Client: What surface does the binder cover? My target is a transcriptional repressor from Pasteurellaceae, possibly a single domain of it: MRQAKTDLAEQIFSATDRLMAREGLNQLSMHKLAKEANVAAGTIYLYFKNKDELLEQFAHRVFSMFMATLEKDFDETKPFFEQYRQMWKNIWYFLQENPTILSNLKQYESLPNFKDICKNIKNCRWDLFCHQAQKAGLLAELSEDILV

My starting design is a 94-residue minibinder: DDDDDEDDEDDDDDDEEREREEKLARFLRNMSAEDFRAMIHFFAWFFGFDGDDIKEFKGLYKEGEGEITVETFEKFTKYFEKFAERPERLAERR

Predicted structure:
Amino acid sequence: MRQAKTDLAEQIFSATDRLMAREGLNQLSMHKLAKEANVAAGTIYLYFKNKDELLEQFAHRVFSMFMATLEKDFDETKPFFEQYRQMWKNIWYFLQENPTILSNLKQYESLPNFKDICKNIKNCRWDLFCHQAQKAGLLAELSEDILV
Amino acid sequence: DDDDDEDDEDDDDDDEEREREEKLARFLRNMSAEDFRAMIHFFAWFFGFDGDDIKEFKGLYKEGEGEITVETFEKFTKYFEKFAERPERLAERR
């Protein structure tokens, strides 16, 4: 039963991806999204107050998907180049399995808050990898947060 | 037999990993040039590469060659190493 509420939000987000790929970000509406997700229009408003909130949360979902993808099968004991290779392979495997997401990549940059979400990345897998590579002497450190 | 514990994982993982990599290579080979450029652009931006880095990254994969392979993403790995050895560019991105 707990999964039912989370599953419905993901059902709506998946419908957002499908509509976005088919009609474009600018053509989305709450009614179209409810229809595509196969939910009553009132139901979508129980999860999201308006389109702006939906797209804001959708942008966080997109970011979280890629962060989770980078974590799959990650092994800190491997050489750094193997870790980097694994992160890219994970992205490519994910896109292979999700062609709708691949087709939407250009549009994700246009989501209203996505750029800010990406710029505020701290302690994500990519950021942690870069810091570990710097400590190992593989990557030069020039940021204001230099650490040895 | 400490090797036996590692060998058990390596045997099964090697066959499955090789098959996955072959499927990935086919996927990358069949990806349109437009989709590949969109992917590179998005993830270069997502990882914080700037415009000069993106141009240099695309130079490692020449659009006229037409094929994307396992070796192509190994070129991306080597580019990361080369890119990381240029401290000025890292400072400008952060």
């Amino acid at each position: 039963m707990r999964q039912a509420k989370t599953d419905l939000a993901e059902q709506i987000f998946s419908a957002t991806d499908r509509l976005m790929a088919r009609e474009g970000l600018n053509q989305l509406s709450m009614h179209k999204l409810a229809k595509e997700a196969n939910v009553a229009a009132g139901t979508i408003y129980l999860y999201f107050k308006n389109k702006d909130e939906l797209l804001e949360q959708f942008a966080h979902r997109v970011f979280s998907m890629f962060m989770a993808t980078l974590e799959k099968d990650f092994d800190e004991t491997k050489p750094f180049f193997e870790q980097y290779r694994q992160m890219w392979k994970n992205i490519w495997y994910f896109l292979q399995e999700n062609p709708t997401i691949l087709s939407n990549l250009k549009q994700y940059e246009s989501l209203p808050n996505f750029k800010d979400i990406c710029k505020n990345i701290k302690n994500c897998r990519w950021d942690l990898f870069c810091h570990q590579a710097q400590k190992a002497g593989l990557l030069a450190e020039l940021s204001e947060d230099i650490l040895v | 037999d400490d090797d036996d514990d590692e060998d058990d994982e390596d045997d099964d993982d090697d066959d499955e990993e090789r098959e996955r990599e072959e499927k990935l290579a086919r996927f990358l080979r069949n990806m349109s040039a437009e989709d590949f450029r969109a992917m590179i652009h998005f993830f270069a931006w997502f990882f914080g590469f700037d415009g000069d880095d993106i141009k240099e990254f695309k130079g490692l994969y020449k659009e006229g060659e037409g094929e994307i392979t396992v070796e192509t993403f190994e070129k991306f790995t080597k580019y990361f190493e080369k890119f990381a050895e240029r401290p000025e560019r890292l400072a400008e991105r952060r």

Consultant: It covers a helical surface rich in aromatic and aliphatic side chains, including the target's F66, W88, W92 and L95, with charged residues such as K89, K106 and E109 alongside. All structures and binding outcomes here come from computation, not measurement. Each variant mutates the binder and is compared with the parent, the best design so far.

Client: How would F76Y+E88D change the interaction with the target?

Consultant: It likely wouldn't change it, so the parent stays. The binder's F76, in helix 4, rests on the target's W92; in a shifted pose, the tyrosine only grazes the target's Y84. Binder position 88 makes no lasting contact either way. That suggests the F76 contact is dispensable.

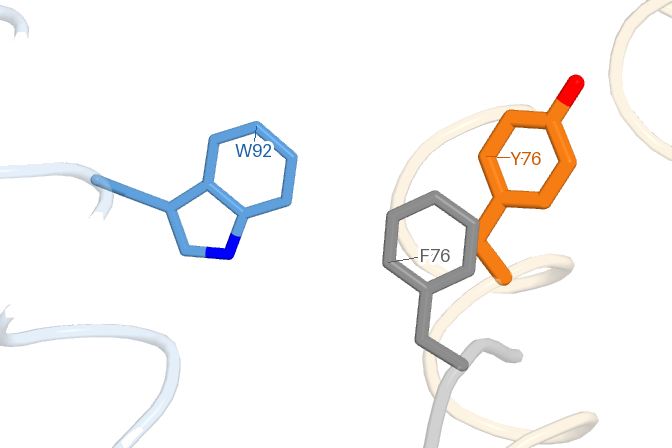
F76Y near the target's W92, with the old side chain gray, the new one orange and target residues blue. The close-ups each come from a single predicted structure, whose polar contacts are dashed; the text follows the consensus of the predictions, so the two can differ.

Client: Assuming L24V+F46Y+E74L were built, would it beat the parent?

Consultant: Probably not; it would fall far short, with no reliable pose. The binder's L24, in helix 1, lies against the target's W92 and Y93, and F46, in helix 2, against the target's F63, F66, M67, F114 and C118. Binder E74 has no stable contact. Valine shortens the reach and tyrosine brings a hydroxyl into a greasy pocket; either could be responsible.

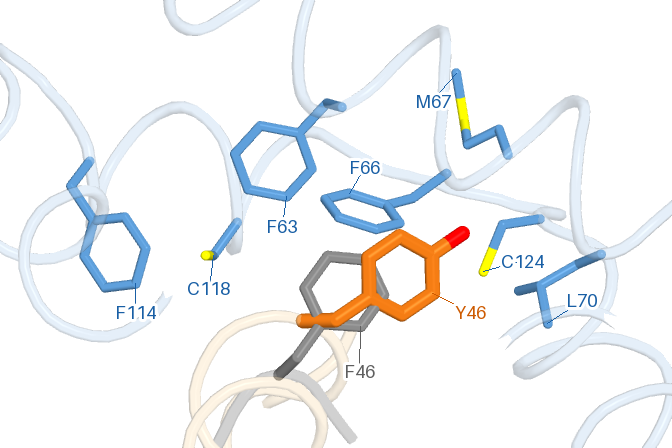
F46Y among the target's F63, F66, M67, F114 and C118.

Client: Is binding preserved in R20E+E85Q?

Consultant: No, it's predicted to drop, and the pose is uncertain. The binder's R20 leans on the target's Y93, while its loop residue E85 just brushes the target's L138. Glutamate reverses the charge and gives the ring less to lie against, a plausible cause that isn't tested alone.

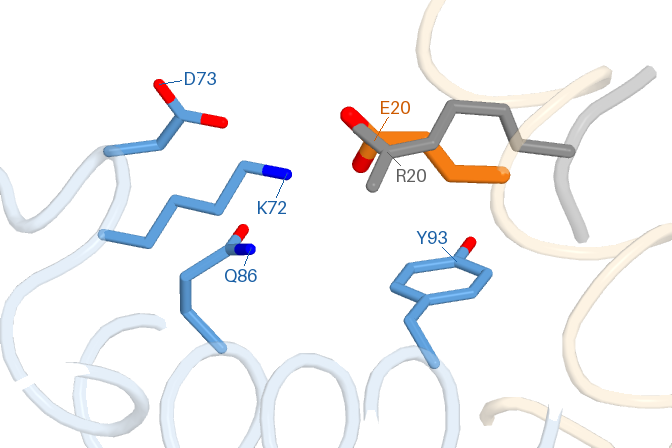
R20E laid onto the parent's pose, near the target's K72, D73, Q86 and Y93.

Client: Is F43H a gain or a loss?

Consultant: Seemingly a loss, with no dependable pose. The binder's F43, in helix 2, nestles among the target's F66, W88, I91 and L95. Histidine keeps a ring but adds polar nitrogens, which probably lack hydrogen-bond partners there.

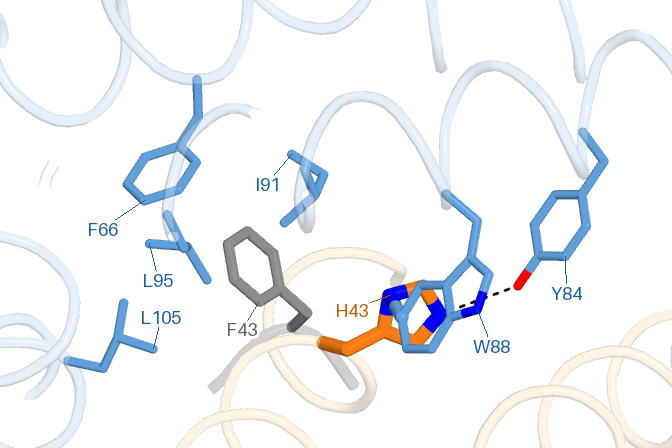
F43H among the target's F66, W88, I91 and L95.

Client: Predict the consequence of F42M+W45Y for target engagement.

Consultant: Probably weaker engagement, and the model finds no convincing pose. The binder's F42 touches the target's F66, L105, Y108, E109 and F114; W45, a turn along, covers the target's E109, F114 and K115. Flexible methionine may fill the site less well than a flat ring, but I can't separate that from the tyrosine's effect.

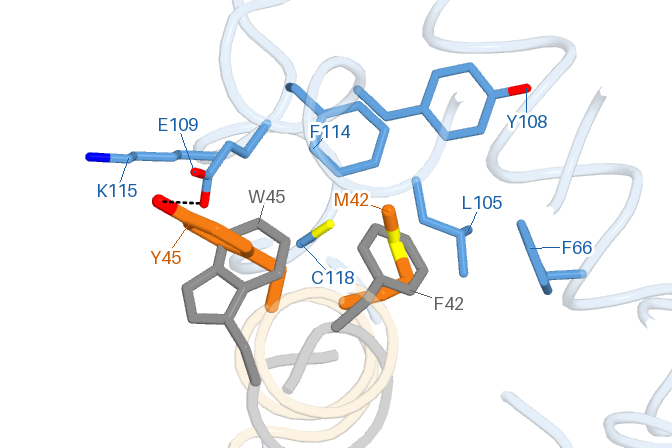
F42M+W45Y beside the target's F66, L105, Y108, E109, F114 and K115.

Client: So if I introduce V70P+A84R, does binding go down?

Consultant: No, it's predicted to go up, and this becomes the parent. The binder's V70, in helix 4, has no lasting contact, whereas proline meets the target's F81. In a binder loop, A84 skims the target's L138 and L139, while the longer arginine lies against Q134. The pose shifts, bringing binder F57 onto target W88 and binder I68 onto target Y84 and R85. The broader packing may explain the gain, though neither mutation can take sole credit.

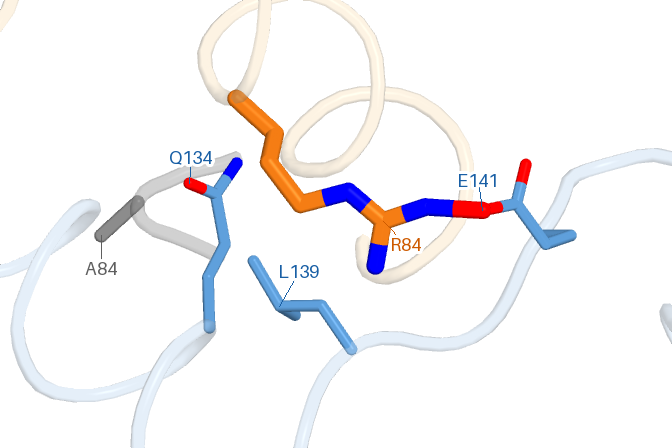
A84R near the target's Q134, L139 and E141, with the old binder laid onto the new pose.

Client: How would E21S+F27Y+A91L change the interaction?

Consultant: It would be expected to weaken it sharply, leaving no trustworthy pose. In helix 1, the binder's E21 forms a salt bridge with the target's K89, and F27 sits on the target's L95, Q96 and L102. Binder A91 has no stable contact. Serine gives up the charge pair and tyrosine adds polarity beside two leucines, so both are suspects.

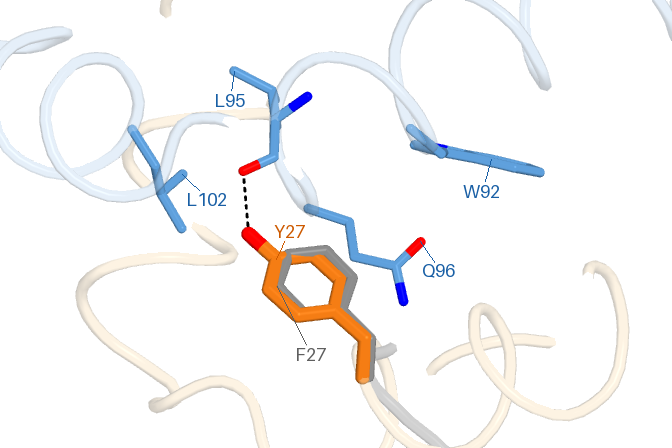
F27Y beside the target's W92, L95, Q96 and L102.

Client: Would W45R, if built, beat the parent?

Consultant: Most likely, yes, and it is carried forward. The binder's W45 lies across the target's E109, F114 and K115; arginine keeps only E109 but adds a salt bridge to it. Binder I40 and Y61 gain target W88, while binder F43, F46 and F47 lose target L95, C118 and I91, respectively. This spot seems to suit a long, charged side chain better than a large ring.

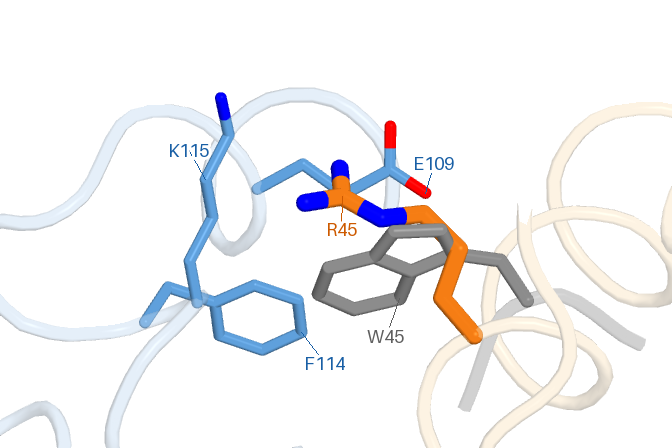
W45R beside the target's E109, F114 and K115.

Client: Does H41R+F47M preserve binding?

Consultant: No, predicted binding falls steeply. Binder position 41 only grazes the target's E109 with either residue. The binder's F47 contacts the target's L70, W88 and W126, and methionine keeps just the tryptophans. The pose shifts: despite some new contacts, binder F46 loses target F66, and binder Y61 loses target W88 and its hydrogen bond to Y84. The missing ring is the likelier cause, but it isn't isolated.

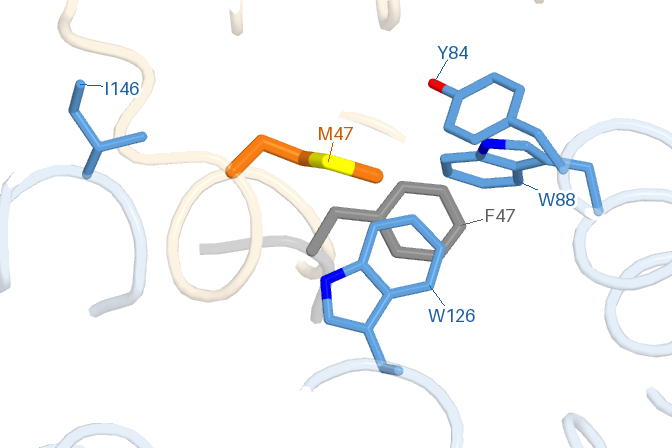
F47M near the target's Y84, W88 and W126, with the old binder laid onto the new pose.

Client: Is H41Q+E85D a gain or a loss, in your view?

Consultant: Seemingly a loss. Glutamine, like the binder's H41, scarcely reaches the target's E109, and binder position 85 has no lasting contact before or after. Binder A38 loses target K106 and binder I40 loses target W88, but the mutated residues' own contacts don't explain the result.

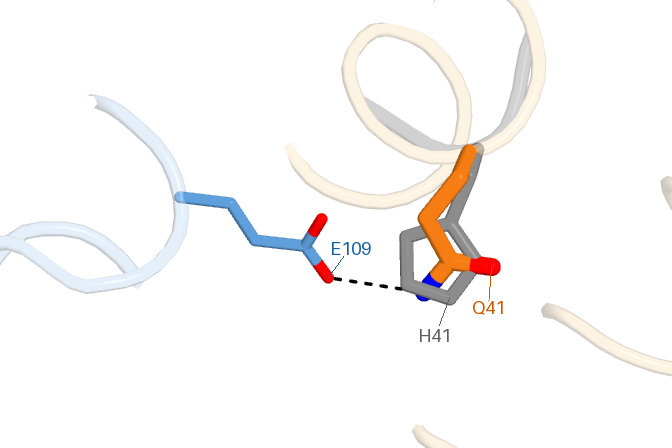
H41Q near the target's E109.

Client: What do you predict M39L does to engagement?

Consultant: Probably much weaker engagement. The binder's M39, in helix 2, touches the target's W92, L95 and L105; leucine loses W92. The pose shifts, breaking the salt bridge from binder E34 to target K106 and pulling binder F46 and F47 off target F66 and W88. Leucine is hydrophobic too, so shape is the likely problem: its forked end may not fit here.

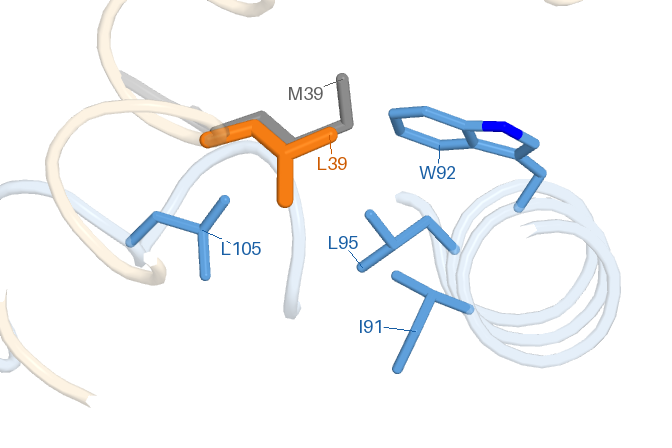
M39L among the target's I91, W92, L95 and L105.

Client: If I introduce E34D+F46L+F73Y, does binding go down?

Consultant: Yes, the prediction drops a long way. The shorter aspartate loses binder E34's salt bridge to target K106. Leucine at binder position 46 keeps the target's F63 and M67 but loses F66. The binder's F73, in helix 4, sits among the target's F80, F81, Y84, F129 and L138, whereas tyrosine, in a shifted pose, merely brushes R85 and K89. Any of these losses could matter, and the contacts gained elsewhere evidently don't compensate.

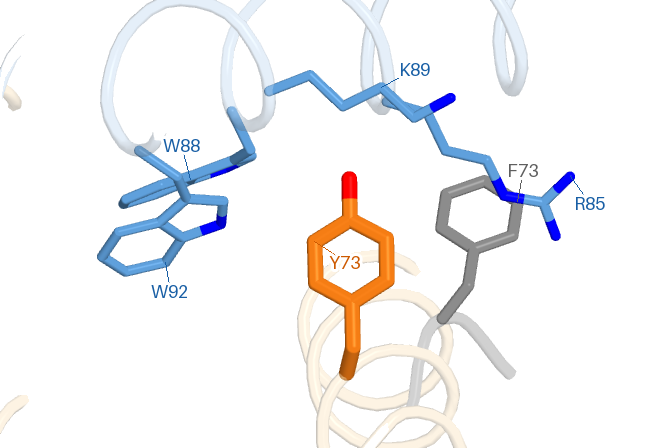
F73Y near the target's R85, W88, K89 and W92, with the old binder laid onto the new pose.

Client: How would F27L+F42P change the interaction?

Consultant: It would likely weaken it greatly, and no reliable pose emerges. Leucine offers less surface than binder F27 to the target's L95, Q96 and L102. Proline removes the ring that binder F42 sets against the target's F66, L105, Y108 and F114, and may also kink helix 2.

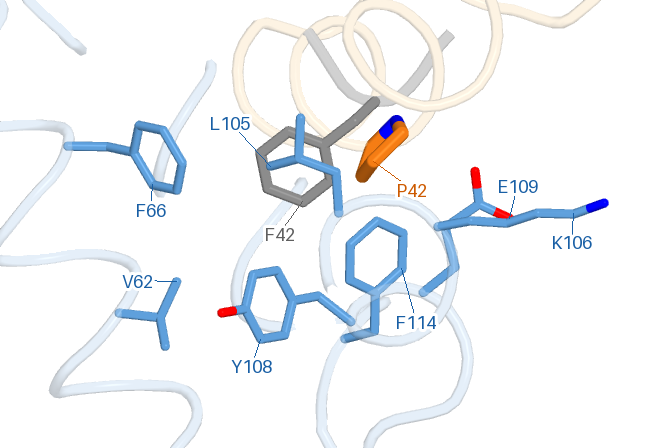
F42P beside the target's F66, L105, Y108 and F114.

Client: Assuming F42D+F80W were built, would it beat the parent?

Consultant: Probably not; it would trail far behind, with an uncertain pose. Aspartate puts a charge into the hydrophobic site that binder F42 fills, and tryptophan adds bulk where the binder's F80 meets the target's C130. All three replacements of F42 appear in losing variants, which suggests its ring matters, although each comes with a second mutation.

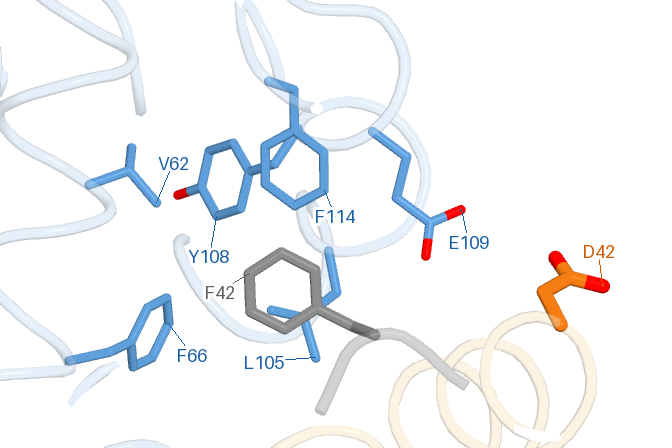
F42D laid onto the parent's pose, near the target's F66, L105, Y108 and F114.

Client: Is binding preserved in L28I+M39T+F76L?

Consultant: Preserved and improved, by the prediction, so this is the new parent. At binder position 28, isoleucine keeps leucine's contact with target W92. Threonine keeps all of binder M39's partners, the target's W92, L95 and L105. At binder position 76, leucine keeps target Y84 but gives up W126. Binder M31, F36 and I40 now reach target W92, while binder I68 leaves it. Compact threonine may let its neighbors close around that tryptophan in a way leucine at 39 doesn't, but the gain belongs to the three mutations together.

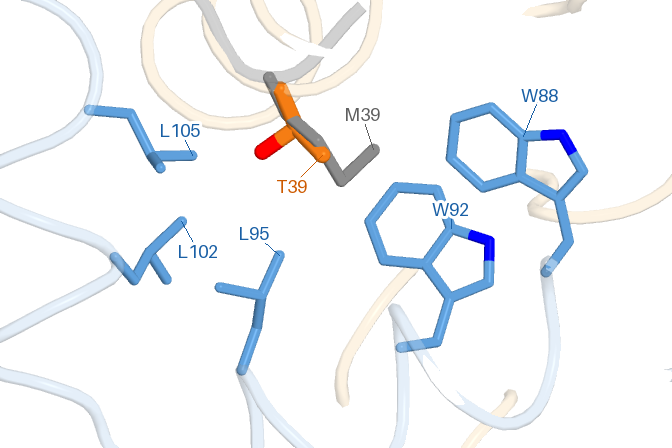
M39T among the target's W88, W92, L95, L102 and L105.

Client: Is F36M a gain or a loss?

Consultant: Seemingly a large loss. Methionine still touches the target's W92, as the binder's F36 does from helix 2. Binder F47 gains target L70, but binder M31 loses target L102, and binder E67 loses its salt bridge to target R85. The rigid ring may brace the surrounding packing, though the contacts only partly explain so big a drop.

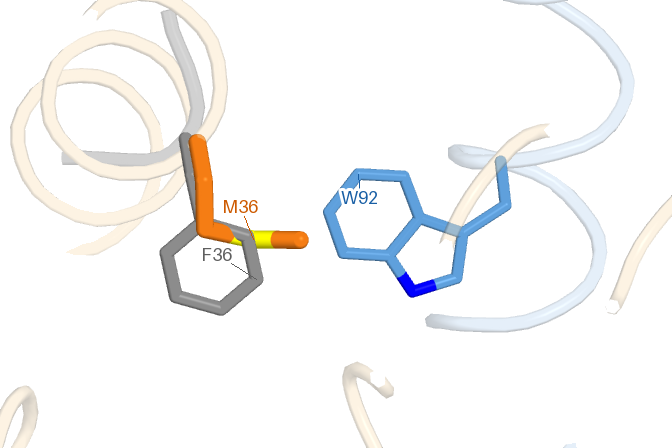
F36M beside the target's W92.

Client: Which design comes out best overall?

Consultant: The one carrying V70P+A84R, W45R and L28I+M39T+F76L. It is predicted to bind far better than the start, with a confidently modelled interface: DDDDDEDDEDDDDDDEEREREEKLARFIRNMSAEDFRATIHFFARFFGFDGDDIKEFKGLYKEGEGEITPETFEKLTKYFEKFRERPERLAERR

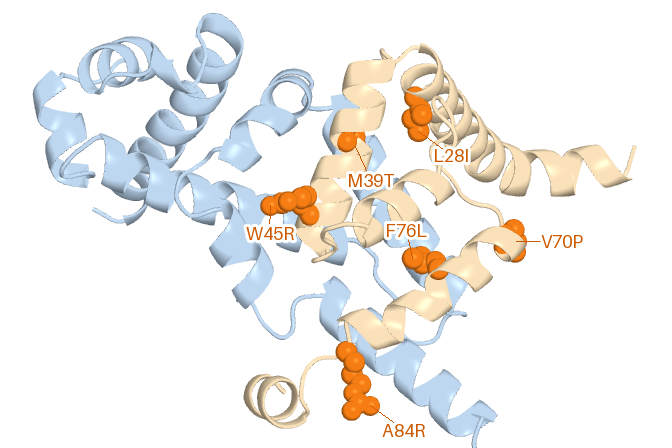
The final complex, with the target pale blue, the binder pale orange and side chains that differ from the start as orange spheres.

Client: So what does this target want from a binder?

Consultant: The predictions favor a close-fitting hydrophobic face. In helix 2, that means phenylalanines at binder positions 42, 43, 46 and 47, covering the target's F63, F66, W88, F114 and W126. The target's W92 is surrounded by the binder's L24, I28, M31, F36, T39 and I40, with binder F27 on the neighboring leucines. Binder Y61, P70, F73 and L76 cover the target's F81 and Y84.

Around that core, they favor glutamates at binder positions 21 and 34, pairing with target K89 and K106. Arginine beats tryptophan at binder position 45, although in the final model it lies near the target's like-charged K115 and its E109 salt bridge is absent.

The clearest things to avoid, each tested alone, are histidine at binder position 43, leucine at 39 and methionine at 36. Variants with several mutations also argue, less directly, against shortening the glutamates or putting hydroxyls, charges or proline into the phenylalanine sites.